# A nanobody against the toxin RelE

The binder covers a patch of the bacterial addiction module toxin RelE where strands near the N-terminus and further along the chain meet helix residues and a loop.

Target sequence: MRVISRKILRDFYSIPKYSDSKIPIEVWFKETSKAFWKSPSDIKEKYRNASFLKDNRIIFNIHGNKYRLIVKIHYNLQTVFIRFIGTHEQYDKIDAEVI

Starting nanobody (VHH), numbered sequentially along the chain: EVQLVESGGGLVQPGGSLRLSCAASGRIDGVEFVGWYRQAPGKGRELVAGINLIYGNTGYADSVKGRFTISRDNAKNTLYLQMNSLRPEDTAVYYCAFVKYLRVRGKDEVYMYWGQGTLVTVSS

Predicted complex (target, then binder):
Amino acid sequence: MRVISRKILRDFYSIPKYSDSKIPIEVWFKETSKAFWKSPSDIKEKYRNASFLKDNRIIFNIHGNKYRLIVKIHYNLQTVFIRFIGTHEQYDKIDAEVI
Amino acid sequence: EVQLVESGGGLVQPGGSLRLSCAASGRIDGVEFVGWYRQAPGKGRELVAGINLIYGNTGYADSVKGRFTISRDNAKNTLYLQMNSLRPEDTAVYYCAFVKYLRVRGKDEVYMYWGQGTLVTVSS
């Protein structure tokens, strides 16, 4: 699937404090870029701990529970839009349903 | 921009076969995904089969896996769907679609282009 945008992810893990997110984020990016996800069930097979929200929003856990990645998926477009990447504490300050 | 014309739909008995074609013309630069979709009466469009043109991998809906084969003729810009062992539940309007990605004014834009559709009816 096409991930829009990789820049958001690179900007995050390029911050020295978050540099331990680089490898887990790149693994997620590579797997997602090659994926053919048709429905939430396809994602659940690979990412059992992901949370599924309204409007095709998905919360991925990155590097255990340390980081949250929120995306919006358009299955018919085969496109993944990055909405948020941050620590668990940063995630607690946003509304995942609308970001 | 991108123009898509489907053909090959029709009436077929259960267990029969059809081959759908999608001829693409126009500006196809930036197309990274091509696929076949179907819409049964009273339902939304669903992705049936697709090709990721960047990685070259194919994918199928579970309901058609092992019965349908997507293929592409690079020289003719034509997408195919070989449909074997057809069932009444495969009855739908079939659409080809191309997904194109462009940068417009420094922003990523996503465009989906559809053909007009071709009707497939599987009935005794």

At the start, binder CDR3 lies over target R2, I4 and N76 through T79. In CDR1, E32 forms a salt bridge with target R2, and F33 rests on target F36 and Q78. CDR2 meets target S33 and K34, while framework residues Y37 and L47 reach target N76, F36 and Q78. Every swap below is in the binder.

All structures and binding effects here are computed predictions, not experimental findings.

## CDR3 and the loop around target K34

The first candidate carries D108→W and is predicted to bind about as strongly as the starting design, which remains the running best. The CDR3 aspartate lies against target I4, and tryptophan keeps that contact while also reaching target R2. The extra surface brings no evident benefit.

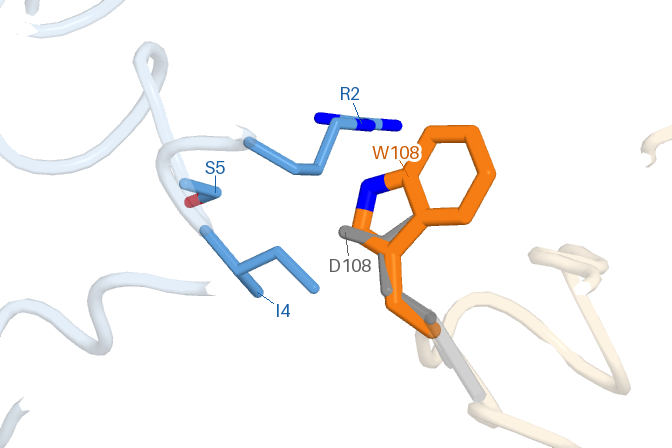
D108→W beside target R2, I4 and S5, with the old side chain gray, the new one orange and target residues blue. Each close-up shows one of several predicted models, with close polar atoms joined by dashes; the text follows the consensus of the predictions, so the two can differ.

For N57→T, V99→I and E109→K together, the predicted binding outlook is positive, and this candidate becomes the running best. In CDR2, threonine keeps the hydrogen bond that asparagine makes to the target K34 backbone. In CDR3, isoleucine stays against target L77, and neither residue at 109 holds a contact. A slightly larger branched side chain may fit the leucine better, but no swap can be credited separately.

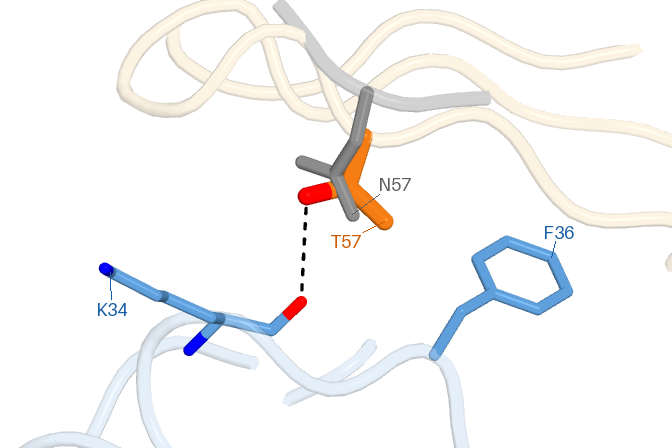
N57→T next to target K34 and F36.

In terms of predicted binding, Y55→R with T57→N is a step backward from the running best. The CDR2 tyrosine lies against target S33 and K34, whereas arginine retains only S33, perhaps because its charge disfavors the lysine. The restored asparagine still bonds to the K34 backbone and adds contact with target F36. Binder A61 now touches target K38, but binder D62 loses its salt bridge to that residue.

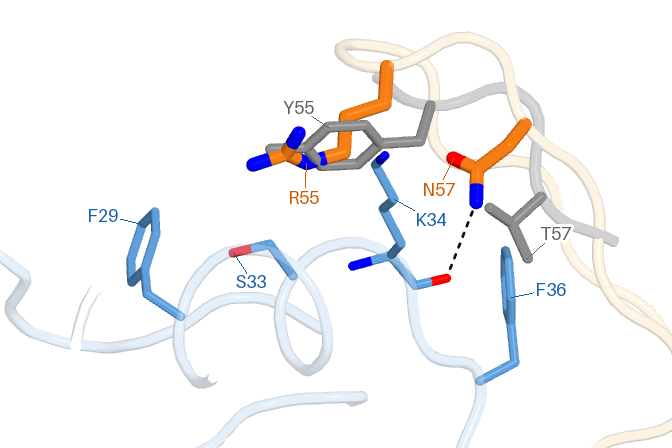
Y55→R and T57→N near target F29, S33, K34 and F36.

The modelled verdict on G59→V with V110→F is strongly detrimental. Beforehand, G59 in CDR2 grazes target F36, and V110 in CDR3 grazes target I4 and L77. The variant cannot be placed reliably on the target, so its contacts are unknown. Both swaps add bulk, and either could crowd the interface.

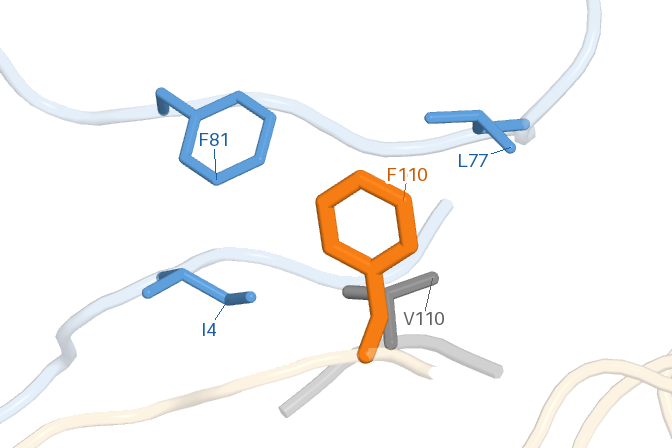
V110→F with target I4, L77 and F81.

A candidate combining Y55→G, Y101→F and M112→L is expected to bind more weakly than the running best. Without the hydroxyl of CDR3 Y101, the hydrogen bonds to target T79 and the L77 backbone disappear, leaving phenylalanine against target R2 alone. G55 only brushes target K34, and L112 has less contact with L77 than methionine does. Binder N52 gains backbone bonds to target S33 and K34, but framework contacts with target N76 and Q78 drop away. The missing hydroxyl is a plausible cause, though it is not isolated.

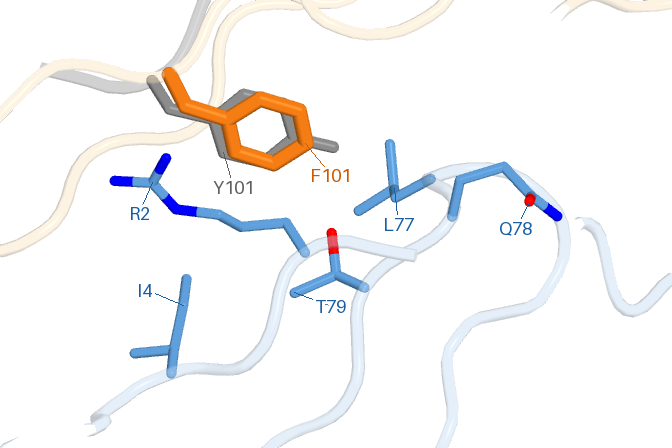
Y101→F among target R2, I4, L77, Q78 and T79.

The computed outlook for G50→P with Y55→E is strongly negative. In CDR2, proline presses against target F36, which glycine only skims, and glutamate keeps target S33 while losing K34 despite their opposite charges. Binder N52 gains contacts with S33 and F36, but binder Y37 and R45 lose contacts with target N76, and L47 leaves F36. Proline may distort the backbone or displace the neighboring framework.

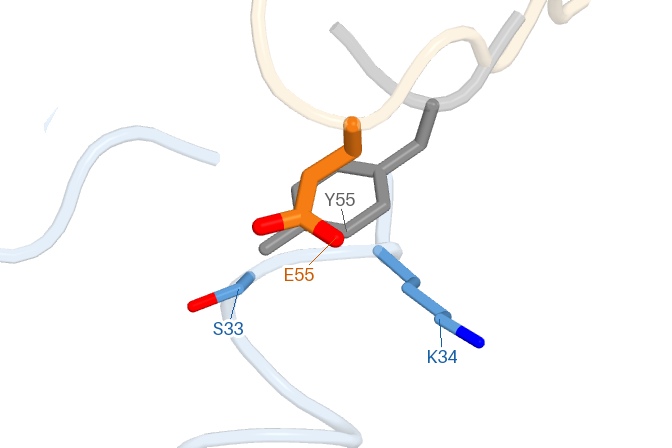
Y55→E beside target S33 and K34.

For predicted binding, R103→Y is neither a gain nor a loss, so the running best stands. Neither side chain at this CDR3 position maintains contact with the target, which probably explains why trading a charge for a ring matters so little.

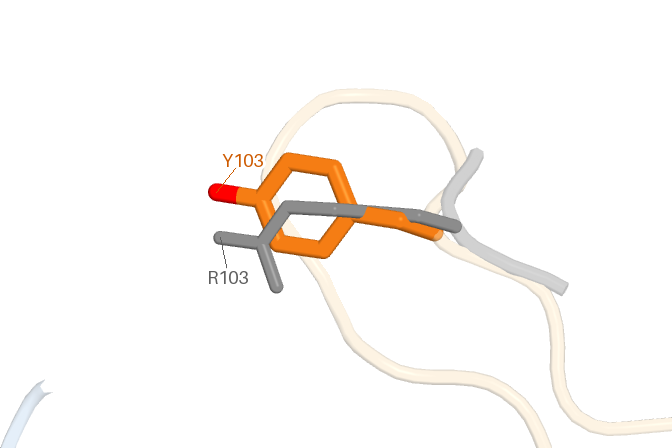
R103→Y, with no target residue close enough to be drawn.

## Around target F36 and Q78

Modelling judges F33→N inconsequential here, and it is not kept. The CDR1 phenylalanine touches target F36 and Q78, while asparagine touches only Q78. Binder Y101 gains a hydrogen bond to the Q78 backbone, but binder R45 loses its bond with target N76 and L47 loses Q78. These changes may roughly cancel.

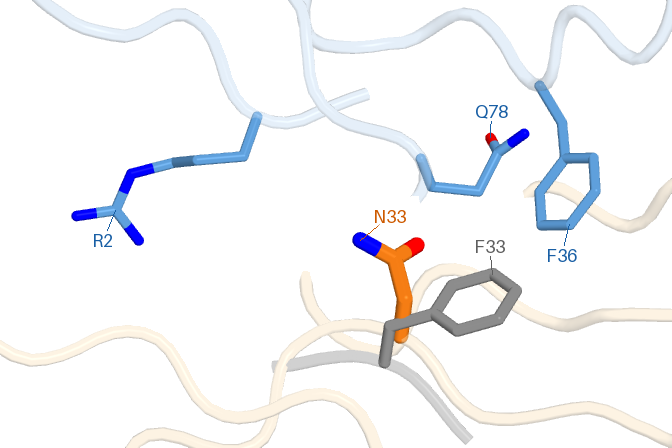
F33→N near target R2, F36 and Q78.

With G59→S alone, the binder is predicted to bind more weakly than the running best. Serine makes fuller contact with target F36 than glycine does, yet binder T57 loses its hydrogen bond to the target K34 backbone and binder D62 loses its salt bridge with target K38. Even a small side chain here seems to push this edge of the binder out of position.

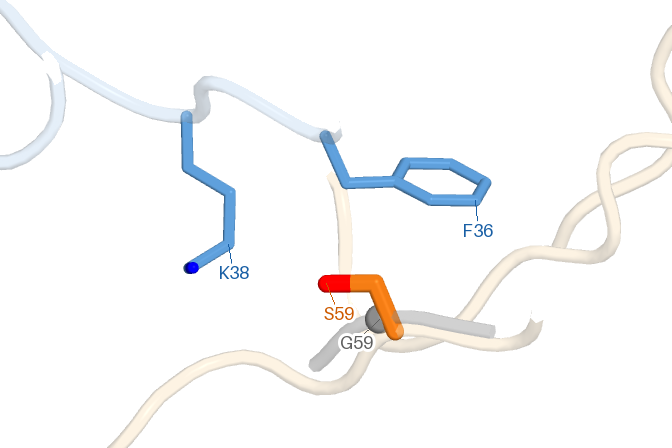
G59→S beside target F36 and K38.

Y55→A with M112→V has a positive predicted outlook and becomes the running best. Both swaps reduce direct contact: alanine only grazes target S33 and K34, and the CDR3 valine only grazes target L77. Elsewhere, binder L47 gains contact with target N76 and binder Y101 with target I4. The smaller pair may let the binder settle more closely, although neither swap is tested alone.

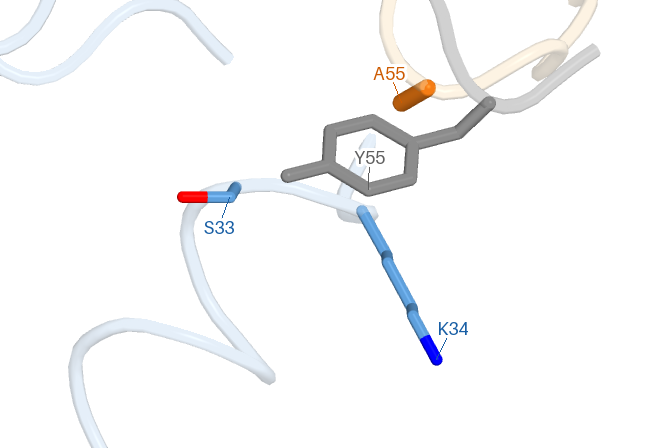
Y55→A next to target S33 and K34.

## CDR2 and its neighbors near target S33

In modelled binding, I54→V leaves matters about where they are and is not carried forward. This CDR2 position has no lasting target contact with either residue, so removing a methyl group probably changes little at the interface.

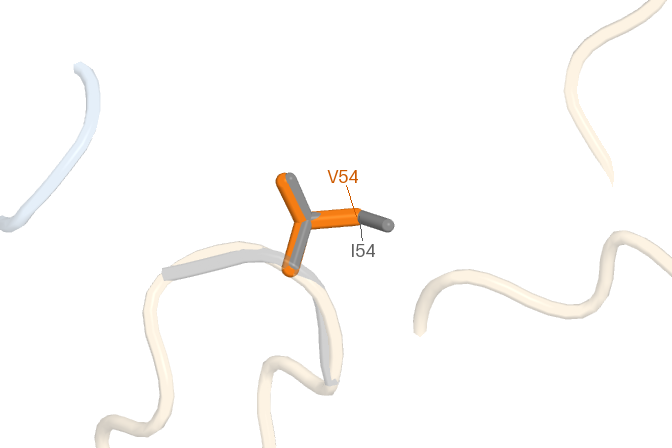
I54→V, with no target residue near enough to appear.

The computed verdict on N52→L is severely detrimental. The CDR2 asparagine lightly touches target M1 and S33, and with leucine no dependable binding arrangement emerges. Since asparagine bonds to the nearby target backbone in some candidates, its compact polar group may matter more than its light contact suggests. It could also help shape CDR2.

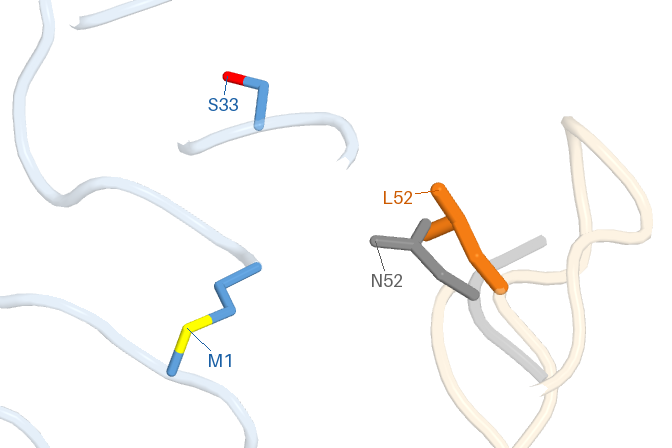
N52→L near target M1 and S33, with the variant laid onto the earlier design's pose.

Evaluated in the background that now includes A55 and V112, F33→N is predicted to bind more strongly and becomes the running best. Asparagine gives up the ring's contacts with target F36 and Q78 and instead hydrogen-bonds to the Q78 backbone. It makes no such bond in the earlier, neutral candidate, which suggests that the intervening swaps position it to do so.

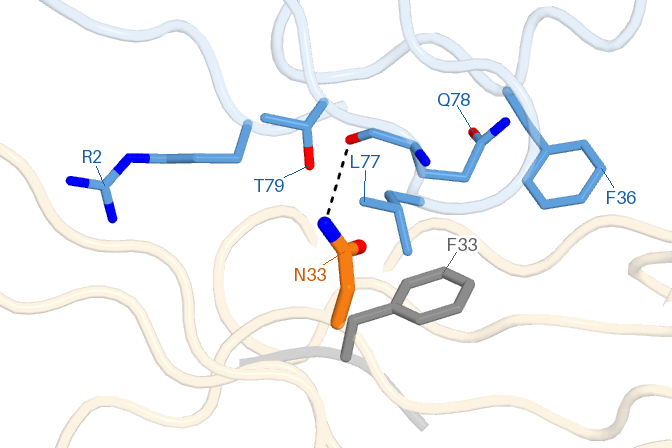
F33→N among target R2, F36, L77, Q78 and T79.

For A55→G, T57→H and V110→T together, the predicted outlook is sharply negative. Histidine preserves both of threonine's interactions with target K34, glycine loses the light touch on target S33, and position 110 shifts from target F81 to L77. Binder N33 trades its bond to the target Q78 backbone for simple contact with Q78 and F36, while binder Y37 and R45 lose contacts with target N76. The binder appears to shift, but the responsible swap is unclear.

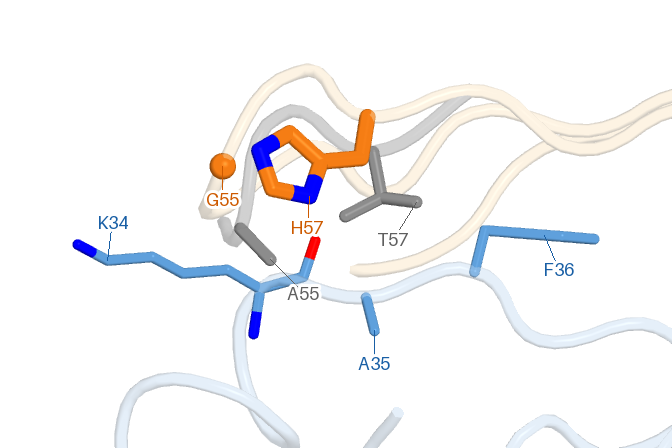
T57→H and A55→G near target K34, A35 and F36, with the old binder laid onto the new pose.

## Target R2 and the pocket of contacts from F36 to L77

In terms of predicted binding, E32→F is a large step backward. Phenylalanine still lies against target R2 but cannot form the glutamate's salt bridge. Binder N33 moves its backbone bond from target Q78 to L77, binder Y101 loses its own bond to L77, and binder L47 leaves target N76. This single swap suggests that the charge pair helps align the neighboring hydrogen bonds.

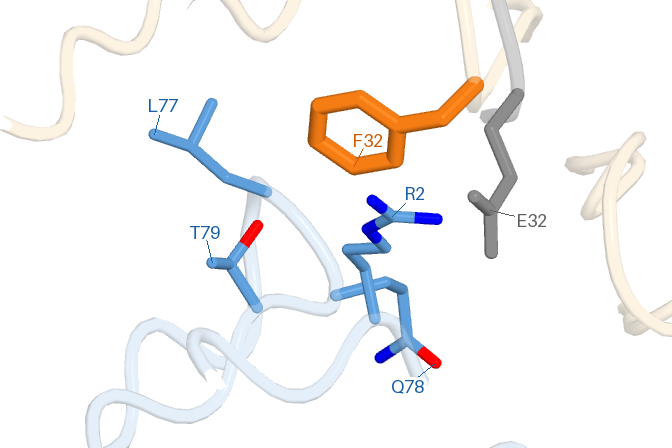
E32→F with target R2, L77, Q78 and T79.

Modelling finds G59→M with I99→M highly detrimental. Glycine skims target F36 and isoleucine rests against target L77, but the double variant yields no trustworthy complex. The result agrees with the other side chains tried at 59, so it says little about methionine at 99 on its own.

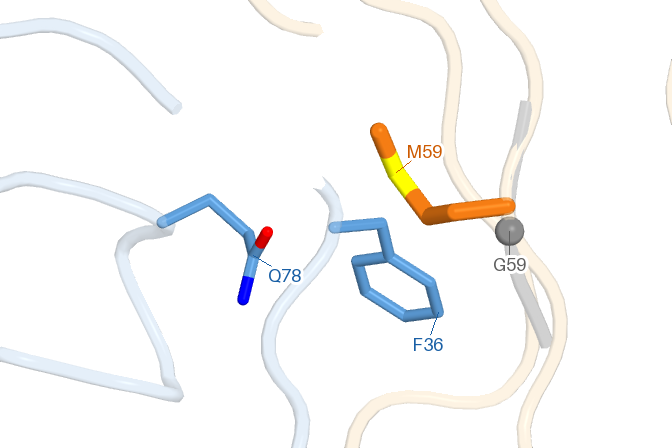
G59→M near target F36 and Q78.

The candidate with N52→R and R103→N is expected to bind far more weakly than the running best. N52 lightly touches target M1, R2 and S33, whereas arginine settles against M1, and binder T57 loses both interactions with target K34. Position 103 gives up a faint contact with target K7. Given the earlier tolerance at 103 and sensitivity at 52, a long, positive side chain near target R2 is the likelier problem.

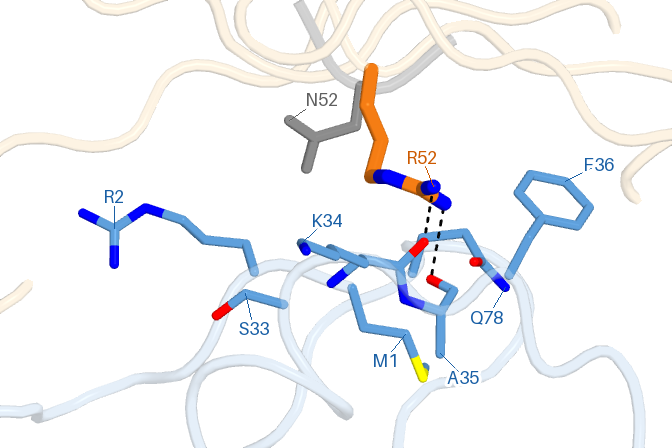
N52→R among target M1, R2, S33, K34, F36 and Q78.

The predicted outlook for T57→I with I99→F is very poor, and no credible placement on the target is found. Isoleucine lacks the hydroxyl with which T57 can bond to the target K34 backbone, and phenylalanine may be too large for the place I99 occupies against target L77. The two effects cannot be separated.

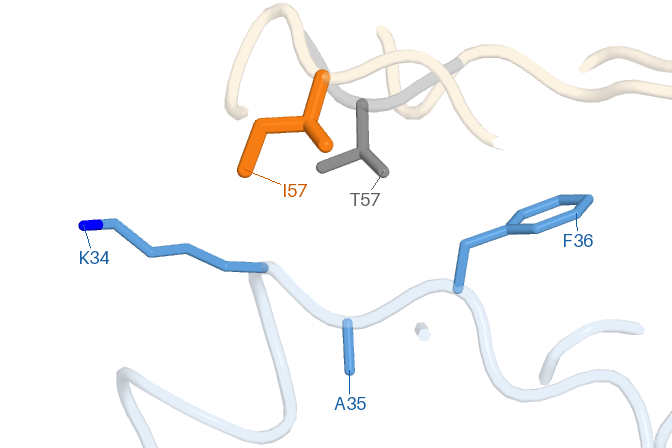
T57→I beside target K34, A35 and F36.

## The resulting interface

The best design overall carries F33→N, Y55→A, N57→T, V99→I, E109→K and M112→V. It is predicted to bind far better than the start, with a confidently modelled interface.

Final sequence: EVQLVESGGGLVQPGGSLRLSCAASGRIDGVENVGWYRQAPGKGRELVAGINLIAGTTGYADSVKGRFTISRDNAKNTLYLQMNSLRPEDTAVYYCAFIKYLRVRGKDKVYVYWGQGTLVTVSS

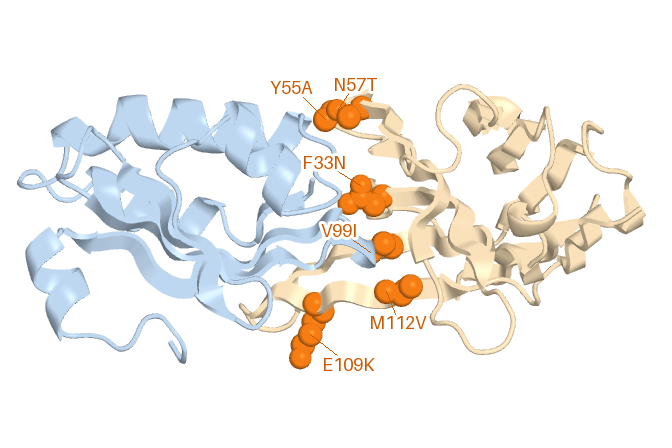
The whole final complex, with the target pale blue, the binder pale orange and side chains that differ from the start as orange spheres.

The predictions favor a binder that hydrogen-bonds along target N76 through T79 and covers the hydrophobic residues alongside. Binder Y101 is central, bonding to target T79 and the L77 backbone while lying against R2 and I4. Binder Y37, R45 and L47 hold target N76, and asparagine at 33 suits the Q78 backbone when A55 and V112 are present. Modest branched side chains appear in the best design, with binder I99 and V112 at target L77 and V110 at target F81.

At the edges, the models favor glutamate at binder 32 opposite target R2, a hydrogen-bonding residue such as threonine at 57 for the target K34 backbone, and retention of the salt bridge from binder D62 to target K38. Binder K65 also sits near K38, a like-charge pairing that remains untested. Asparagine is preferred at 52, and alanine is sufficient at 55.

The predictions argue against any of the side chains tried at binder 59, and against leucine or arginine at 52. With less certainty, because these swaps come in combinations, they disfavor proline at 50, glycine or a charge at 55, removal of the Y101 hydroxyl, and aromatic bulk at 99 or 110. Binder positions 54, 103 and 108 tolerate the single swaps tried without offering a predicted gain.